Edits to a nanobody modelled against a recombinase family protein from Bacilli

Target sequence (the recombinase family protein, possibly one domain of it): MIIAYARVSSTDQNVERQIEALKKHGAEKIFVEKKSGVSAIHREEFNHALSFVREGDFFMVEAIDRLGRNYGEVIQTVHTLKEKQVGLMVTSVPLLSEPIGDPL

Starting nanobody (VHH) sequence: EVQLVESGGGLVQPGGSLRLSCTTSTSLSNIYRMGWYRQAPGKQRELVASIISDGRITYADSMKGRFTISRDNARNTVFLEMNNLTTEDTAVYYCNALHQVSPGEYDNYWGQGTQVTVSS

Computed backbone of the complex, before any changes:
Amino acid sequence: MIIAYARVSSTDQNVERQIEALKKHGAEKIFVEKKSGVSAIHREEFNHALSFVREGDFFMVEAIDRLGRNYGEVIQTVHTLKEKQVGLMVTSVPLLSEPIGDPL
Amino acid sequence: EVQLVESGGGLVQPGGSLRLSCTTSTSLSNIYRMGWYRQAPGKQRELVASIISDGRITYADSMKGRFTISRDNARNTVFLEMNNLTTEDTAVYYCNALHQVSPGEYDNYWGQGTQVTVSS
């Protein structure tokens, strides 16, 4: 299953555009978090997406910086996905797609 | 899980009309956005028309004045009325539903598509 996480601005047009892009890349379930607000500070939708993914799933983001606020958080997220045997897809960088049979 | 069943496609002569239907397995009140997309041979899938839960409708510029999206909430059905068709409208037409499961969580569903062919 392809599960996507998007972090978007509060404008309705920007939200719709990002959801459309994720749909085109095959996202089946989409978690959307607005950049501002308490939920974004605690990354509530990000954590929901991470807890939802299971072995054999793909975790999709538009860019690497969606995986964390700094290099250390990004690496920790990648490690978490690897432990869960979940593939990573980065739609802005197609070469970072996971091979078949190796989720990360 | 939302199922989408498309119908109404077929062969039509230039200048003709068709009505596409998409019936959902759930109430349309549970769906954030219904849309019609099309994909012609060798082209990317493109938006034709969409309707969101508050009733706002969007049309692609190329469909201006020829296509009309509507819905029948009692029948859980969304329609695409296509008029004055040309050979450039030949494509597979897909129904799409974006179901809001909870705040910030959406499920995306595609129909299997229905073929529309405009030919003499």

The site comprised target helix residues Glu16, Ile19, Glu20, Lys23, Lys24, Glu45 and His48, loop residues Ala27 and Glu28, and the strand from Lys29 to Val32. The binder's CDR3 lay along this strand, with Gly104, Tyr106 and Asn108 forming backbone hydrogen bonds to target Val32, Ile30 and Glu28, respectively. Binder Arg33, Tyr37, Asn96 and Leu98 faced the helix bearing target Lys23.

Numbering is sequential along each chain and follows no antibody scheme. All structures and binding effects were computational predictions, not experimental measurements. Each variant was made from and compared with the working design, the best design at that point.

(1) The predicted effect of G104S/N108K on binding was sharply downward. Both edits fell on residues that had paired with the target backbone, and the variant could not be placed reliably. A lysine at binder position 108 may have been repelled by target Lys23, although the two edits were not separated.

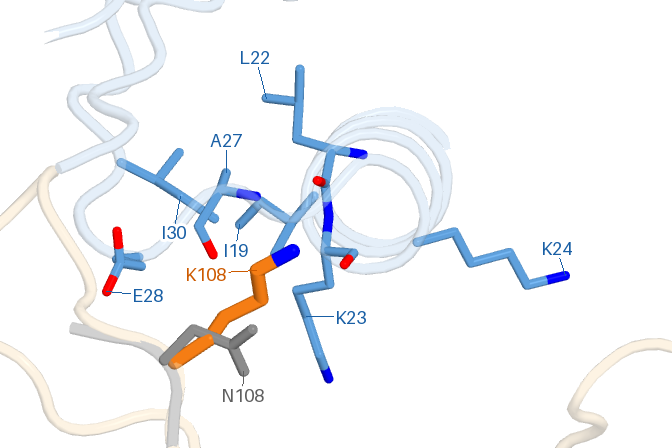
N108K overlaid on the earlier pose near target Lys23, Ala27 and Glu28, with the old side chain gray, the new one orange and target residues blue. Dashes in these pictures mark polar contacts in a single prediction; the discussion ignores those that don't recur across predictions.

(2) Computationally, the binder carrying G104F/Y106N bound far less favorably than the working design. Binder Tyr106 had rested against target Val32, and no dependable pose remained. Losing that aromatic surface, or replacing a flexible glycine with a bulky residue, may have disturbed the strand pairing.

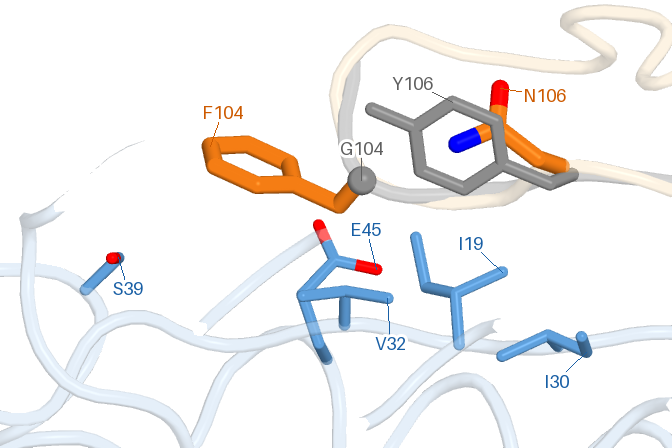
G104F/Y106N overlaid on the earlier pose near target Ile30, Val32 and Glu45.

(3) In a word, the prediction for P103A/N108L was worse. Binder Pro103 had only grazed target Glu45, whereas Asn108 had hydrogen-bonded to the backbone of target Ala27, which a leucine side chain cannot do. The new pose was uncertain, and loss of proline's rigidity may also have contributed.

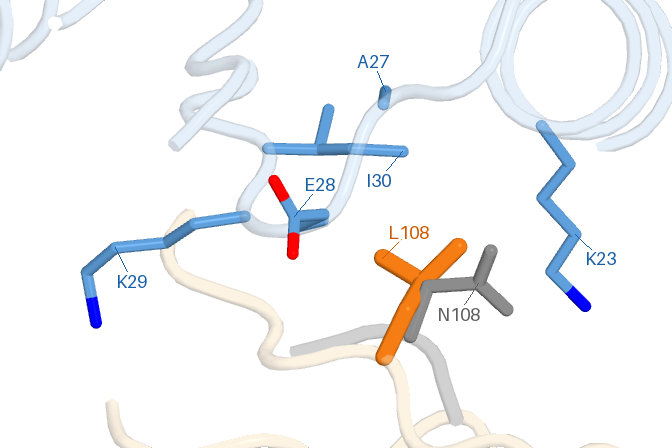
N108L with target Lys23, Ala27 and Glu28.

(4) S102R was flagged by the model as probably tighter than the working design. Binder Ser102 had made no persistent contact, while arginine reached lightly to target Phe31 and His48. Its length may have extended the edge of the interface. The edit was carried forward.

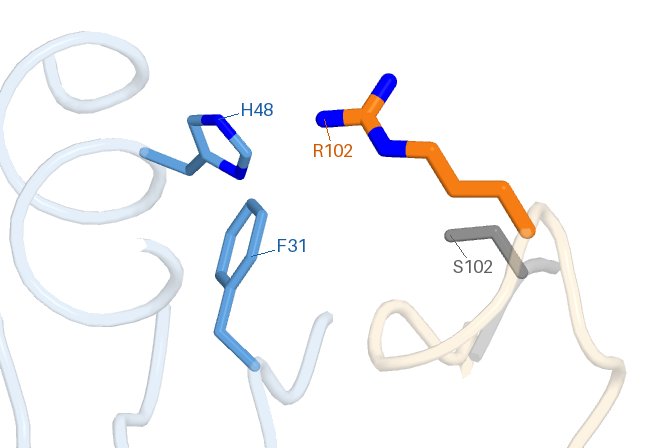
S102R with target Phe31 and His48.

(5) For L98Y/N108S, predicted binding moved steeply downward. Binder Leu98 had packed against target Ile19, and Asn108 against target Lys23 and Glu28; the variant had no well-defined pose. Tyrosine may have crowded the helix, or serine may have been too short to reach the target loop.

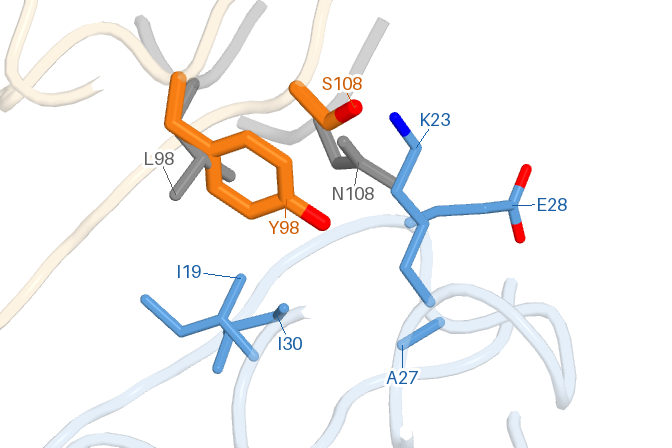
L98Y/N108S with target Ile19, Lys23, Ala27 and Glu28.

(6) In the calculations, N108Q bound much less favorably than the working design. Glutamine kept the hydrogen bonds to target Ala27 and Glu28 and the packing on Lys23, losing only the packing on Glu28. That small difference hardly explained so large a drop, but the result suggested little tolerance for an extra methylene group.

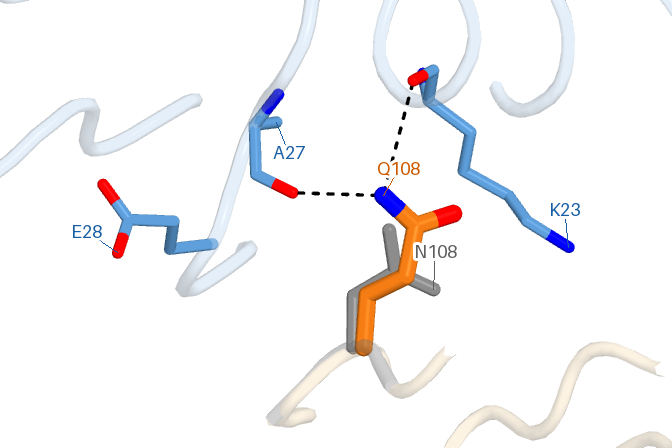
N108Q with target Lys23, Ala27 and Glu28.

(7) The computed verdict on E105V/D107K was far worse. Binder Glu105 and Asp107 had both formed salt bridges with target Lys29, and no credible pose was found without them. Removing both acids and setting a positive charge beside that lysine probably turned attraction into repulsion.

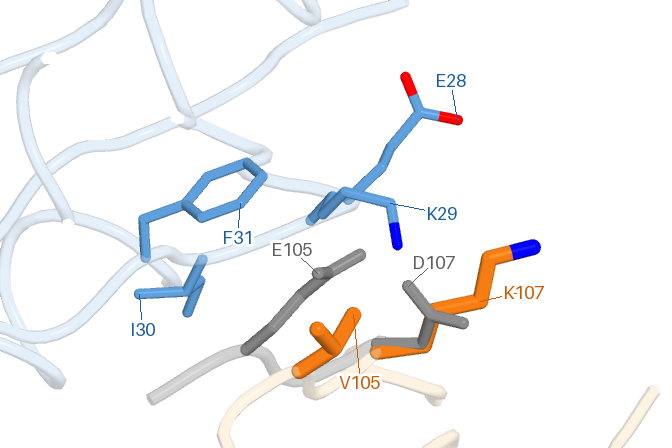
E105V/D107K overlaid on the earlier pose near target Lys29 and Phe31.

(8) R56S/Y106F was predicted to be about indistinguishable from the working design and was not retained. Binder Phe106 preserved the backbone bond to target Ile30 and the packing on Val32, suggesting that the tyrosine hydroxyl was dispensable. Binder Ser56 gave up arginine's packing and salt bridge with target Asp12, at no net cost to the pair of edits.

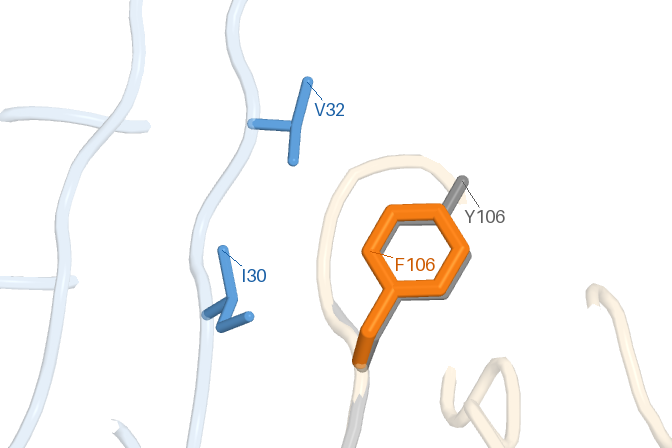
Y106F with target Ile30 and Val32.

(9) With Y106F/D107S, modelled binding went strongly downward, and the binder's placement became uncertain. Since Y106F had been tolerated in variant 8, the likelier cause was loss of the salt bridge from binder Asp107 to target Lys29.

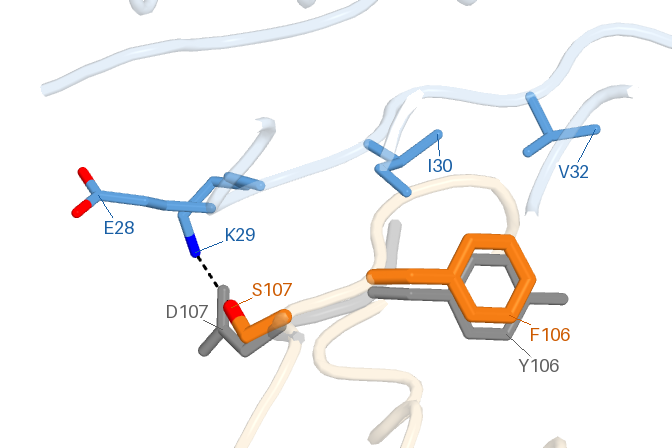
Y106F/D107S with target Lys29, Ile30 and Val32.

(10) Computationally, I57K/Q100T bound far more favorably than the working design, and both edits were carried forward. Neither position contacted the target consistently before or after, and elsewhere binder Asn108 lost its packing on target Lys23. The contacts did not explain the gain, nor could it be assigned to either edit.

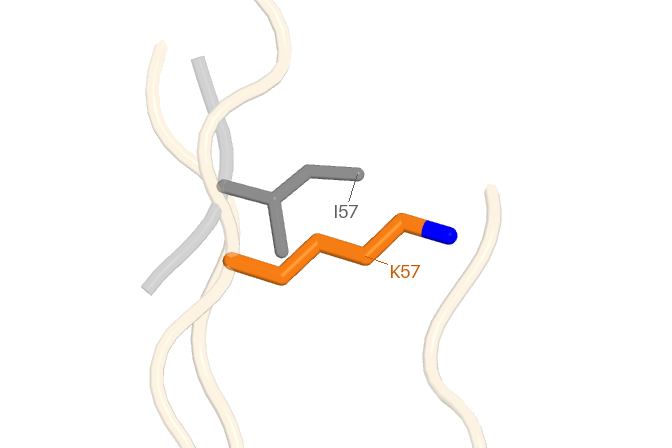
I57K, with no target residue near enough to be drawn.

(11) Put briefly, D107E was predicted to be much worse. Glutamate retained the salt bridge to target Lys29 and added packing there, and binder Asn108 regained contact with target Lys23. However, binder Gln44 lost a hydrogen bond to target Lys24, and binder Leu47 and Asn96 lost packing on target Glu20 and Lys23, respectively. The longer acid may have shifted the binder against the helix.

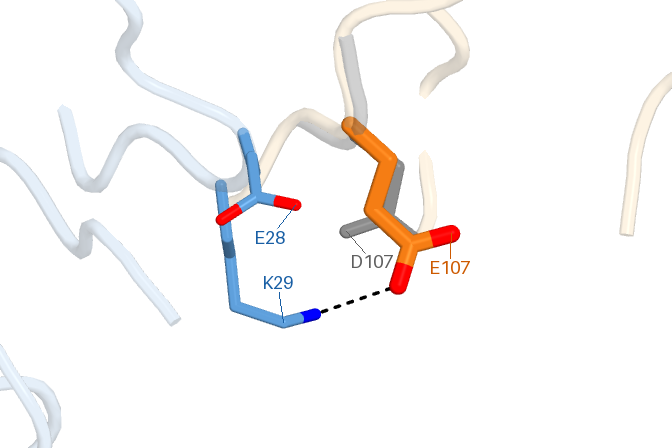
D107E with target Glu28 and Lys29.

(12) The model marked S50I/D107Y as probably far looser than the working design and gave no reliable pose. Binder Ser50 had only brushed target Glu16, so removal of the Asp107 salt bridge to target Lys29 seemed the more likely cause, though crowding by isoleucine was not excluded.

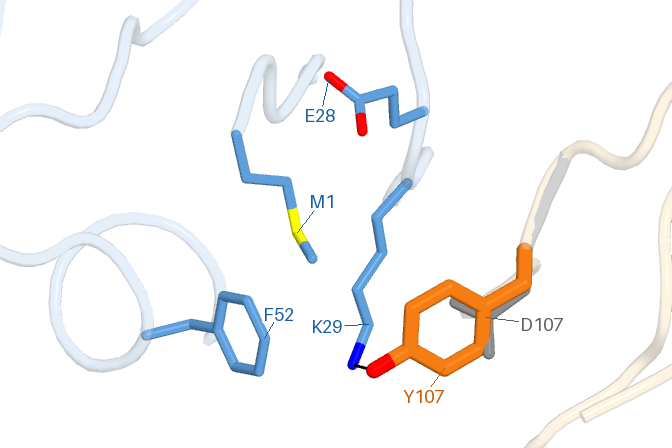
D107Y with target Met1, Glu28, Lys29 and Phe52.

(13) T58H/N96D moved predicted binding in neither direction and was not kept. Binder His58 packed against target Glu16, and Asp96 replaced asparagine's hydrogen bond and packing with a salt bridge to target Lys23. Among other shifts, binder Tyr37 and Gln44 lost hydrogen bonds to target Lys23 and Lys24, perhaps offsetting the gains.

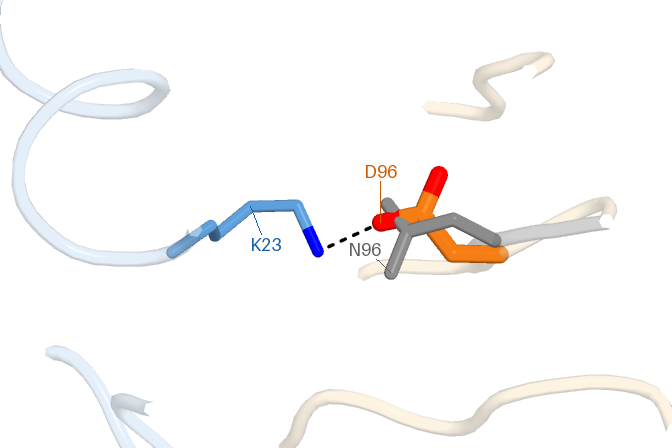
N96D with target Lys23.

(14) As modelled, R56G/D107R bound much less favorably than the working design. The salt bridges to target Asp12 and Lys29 both gave way to glancing contacts. Because variant 8 had tolerated losing the first, charge reversal beside target Lys29 was the more plausible cause.

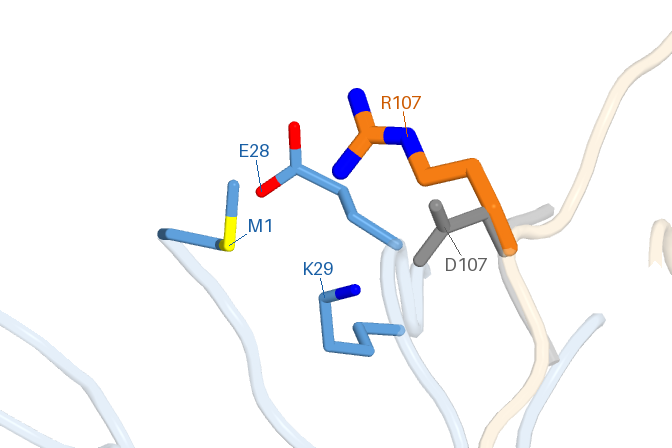
D107R with target Met1, Glu28 and Lys29.

(15) In a word, the prediction for R33Q/R56G was better, and both edits entered the working design. Binder position 33 exchanged a salt bridge with target Glu16 for a hydrogen bond to Lys23. Binder position 56 lost contact with target Asp12, while binder Thr58 gained packing on target Glu16. Arg33 had lain near target Lys23 in the starting design, so a neutral amide may have eased repulsion, but neither edit was tested alone.

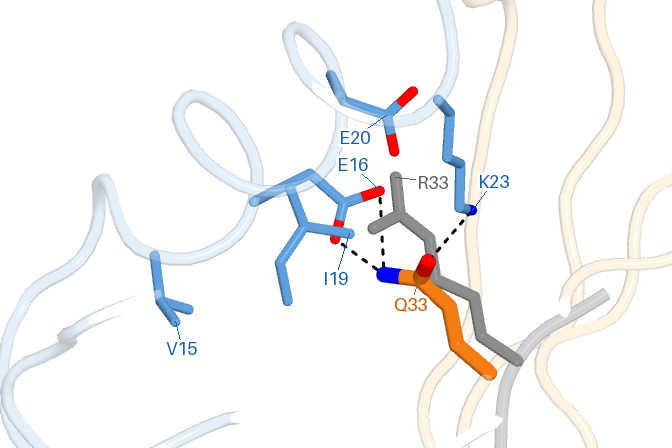
R33Q with target Glu16, Glu20 and Lys23.

(16) Y106F/N108D was flagged computationally as probably much looser than the working design. Binder Phe106 kept the tyrosine's contacts, whereas Asp108 gained a salt bridge to target Lys23 but lost the bond to the Ala27 backbone. Binder Gln33 and Gln44 also lost hydrogen bonds, and binder Asp54 approached the like-charged target Asp12. Aspartate lacks asparagine's hydrogen-bond donor, and the new charge pair apparently did not compensate.

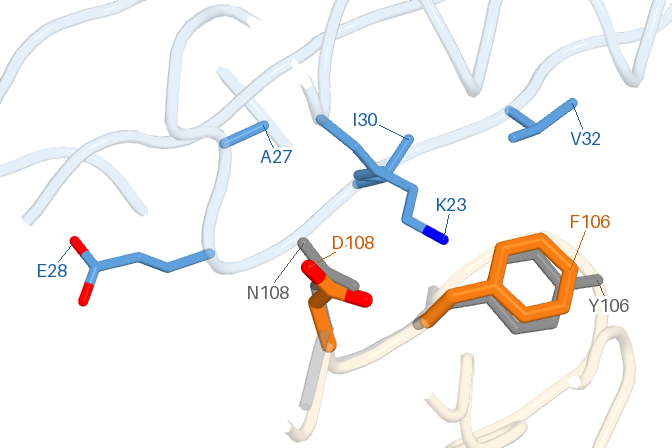
Y106F/N108D with target Lys23, Ala27, Ile30 and Val32.

(17) For N96T/G104K, the predicted change in binding was essentially none, and the working design stood. Binder Thr96 still hydrogen-bonded to target Lys23. Binder Lys104 kept the backbone bond to target Val32 and packed against Val32, Lys34 and Glu45, so the pairing did not require glycine. Hydrogen bonds gained by binder Tyr32 and Gln33 may have balanced those lost by Tyr37 and Gln44.

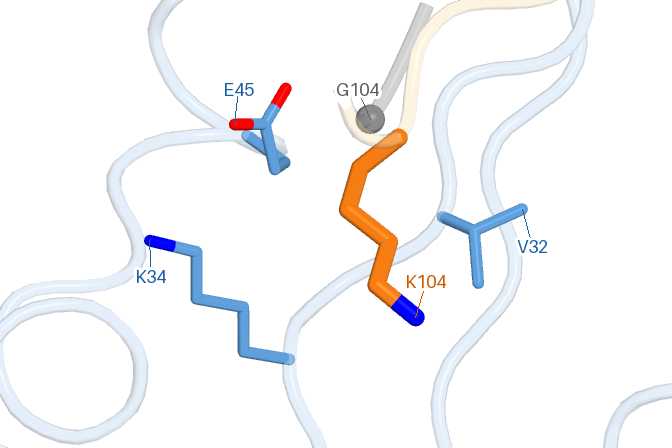
G104K with target Val32, Lys34 and Glu45.

(18) The binder carrying N96E/N108M was computed to bind less favorably than the working design. Binder Glu96 formed a salt bridge with target Lys23, and Met108 packed against target Lys23 and Glu28. The hydrogen bond to target Ala27 disappeared, as did the contacts of binder Gln44 with target Lys24, and these losses may have outweighed the additions.

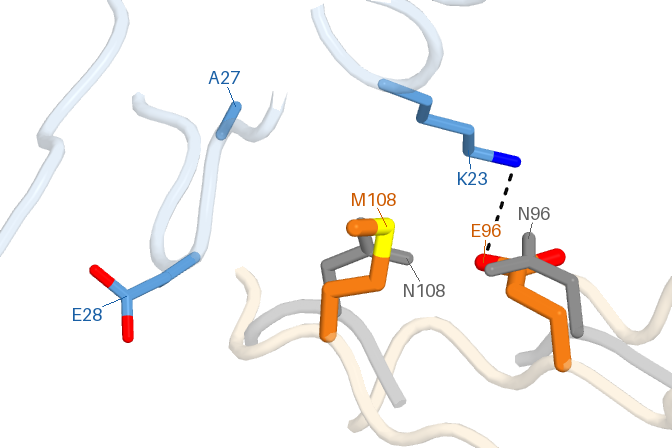
N96E/N108M with target Lys23, Ala27 and Glu28.

(19) The modelled verdict on L98F/G104N was worse. Binder Phe98 extended its packing to target Ile19 and Ile30, and Asn104 kept its backbone bond while packing against target Val32 and Glu45. However, binder Tyr37 lost its hydrogen bond to target Lys23, and binder Gln44 and Thr58 lost packing. The larger side chains may have displaced the binder along the helix.

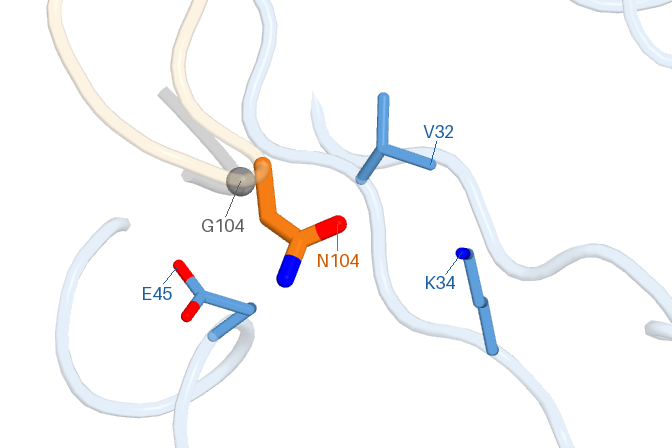
G104N with target Val32, Lys34 and Glu45.

The best design was variant 15, which carried R33Q/R56G/I57K/Q100T/S102R relative to the start. It was predicted to bind far better than the starting nanobody, and its interface was modelled with confidence.

Final sequence: EVQLVESGGGLVQPGGSLRLSCTTSTSLSNIYQMGWYRQAPGKQRELVASIISDGGKTYADSMKGRFTISRDNARNTVFLEMNNLTTEDTAVYYCNALHTVRPGEYDNYWGQGTQVTVSS

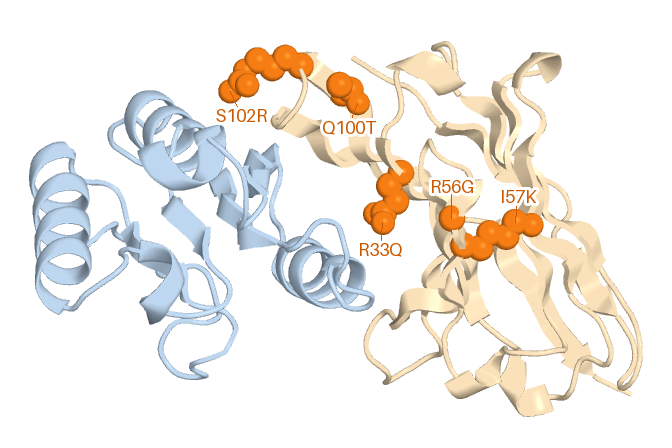
The final complex, with the target pale blue, the binder pale orange and side chains that differ from the start as orange spheres.

Overall, the predictions favored a CDR3 paired with the target backbone through binder positions 104, 106 and 108, with Glu105 and Asp107 engaging target Lys29. The clearest preferences were a short acid at 107 and a short amide at 108: every variant altering either fared worse, even when the only change was one added methylene. Position 106 accepted tyrosine or phenylalanine against target Val32, and threonine at 96 with lysine at 104 was tolerated without benefit.

On the helix, the favored design surrounded target Lys23 with neutral hydrogen-bonding side chains (binder Gln33, Tyr37 and Asn96) and the aliphatic Leu98. Binder Tyr37 and Leu47 met target Glu20, binder Gln44 met target Lys24, and binder Thr58 met target Glu16. At the edge, a long cationic side chain suited position 102, where arginine ended with a salt bridge to target Glu45 and a hydrogen bond to His48. Binder Lys57 and Thr100 were favored together without any persistent target contact.

The predictions argued against removing or reversing the charge at binder position 107, lengthening 107 or 108, and giving up the hydrogen bond to target Ala27. Variants that added a salt bridge to target Lys23 or an aromatic ring at binder position 98 brought no predicted gain.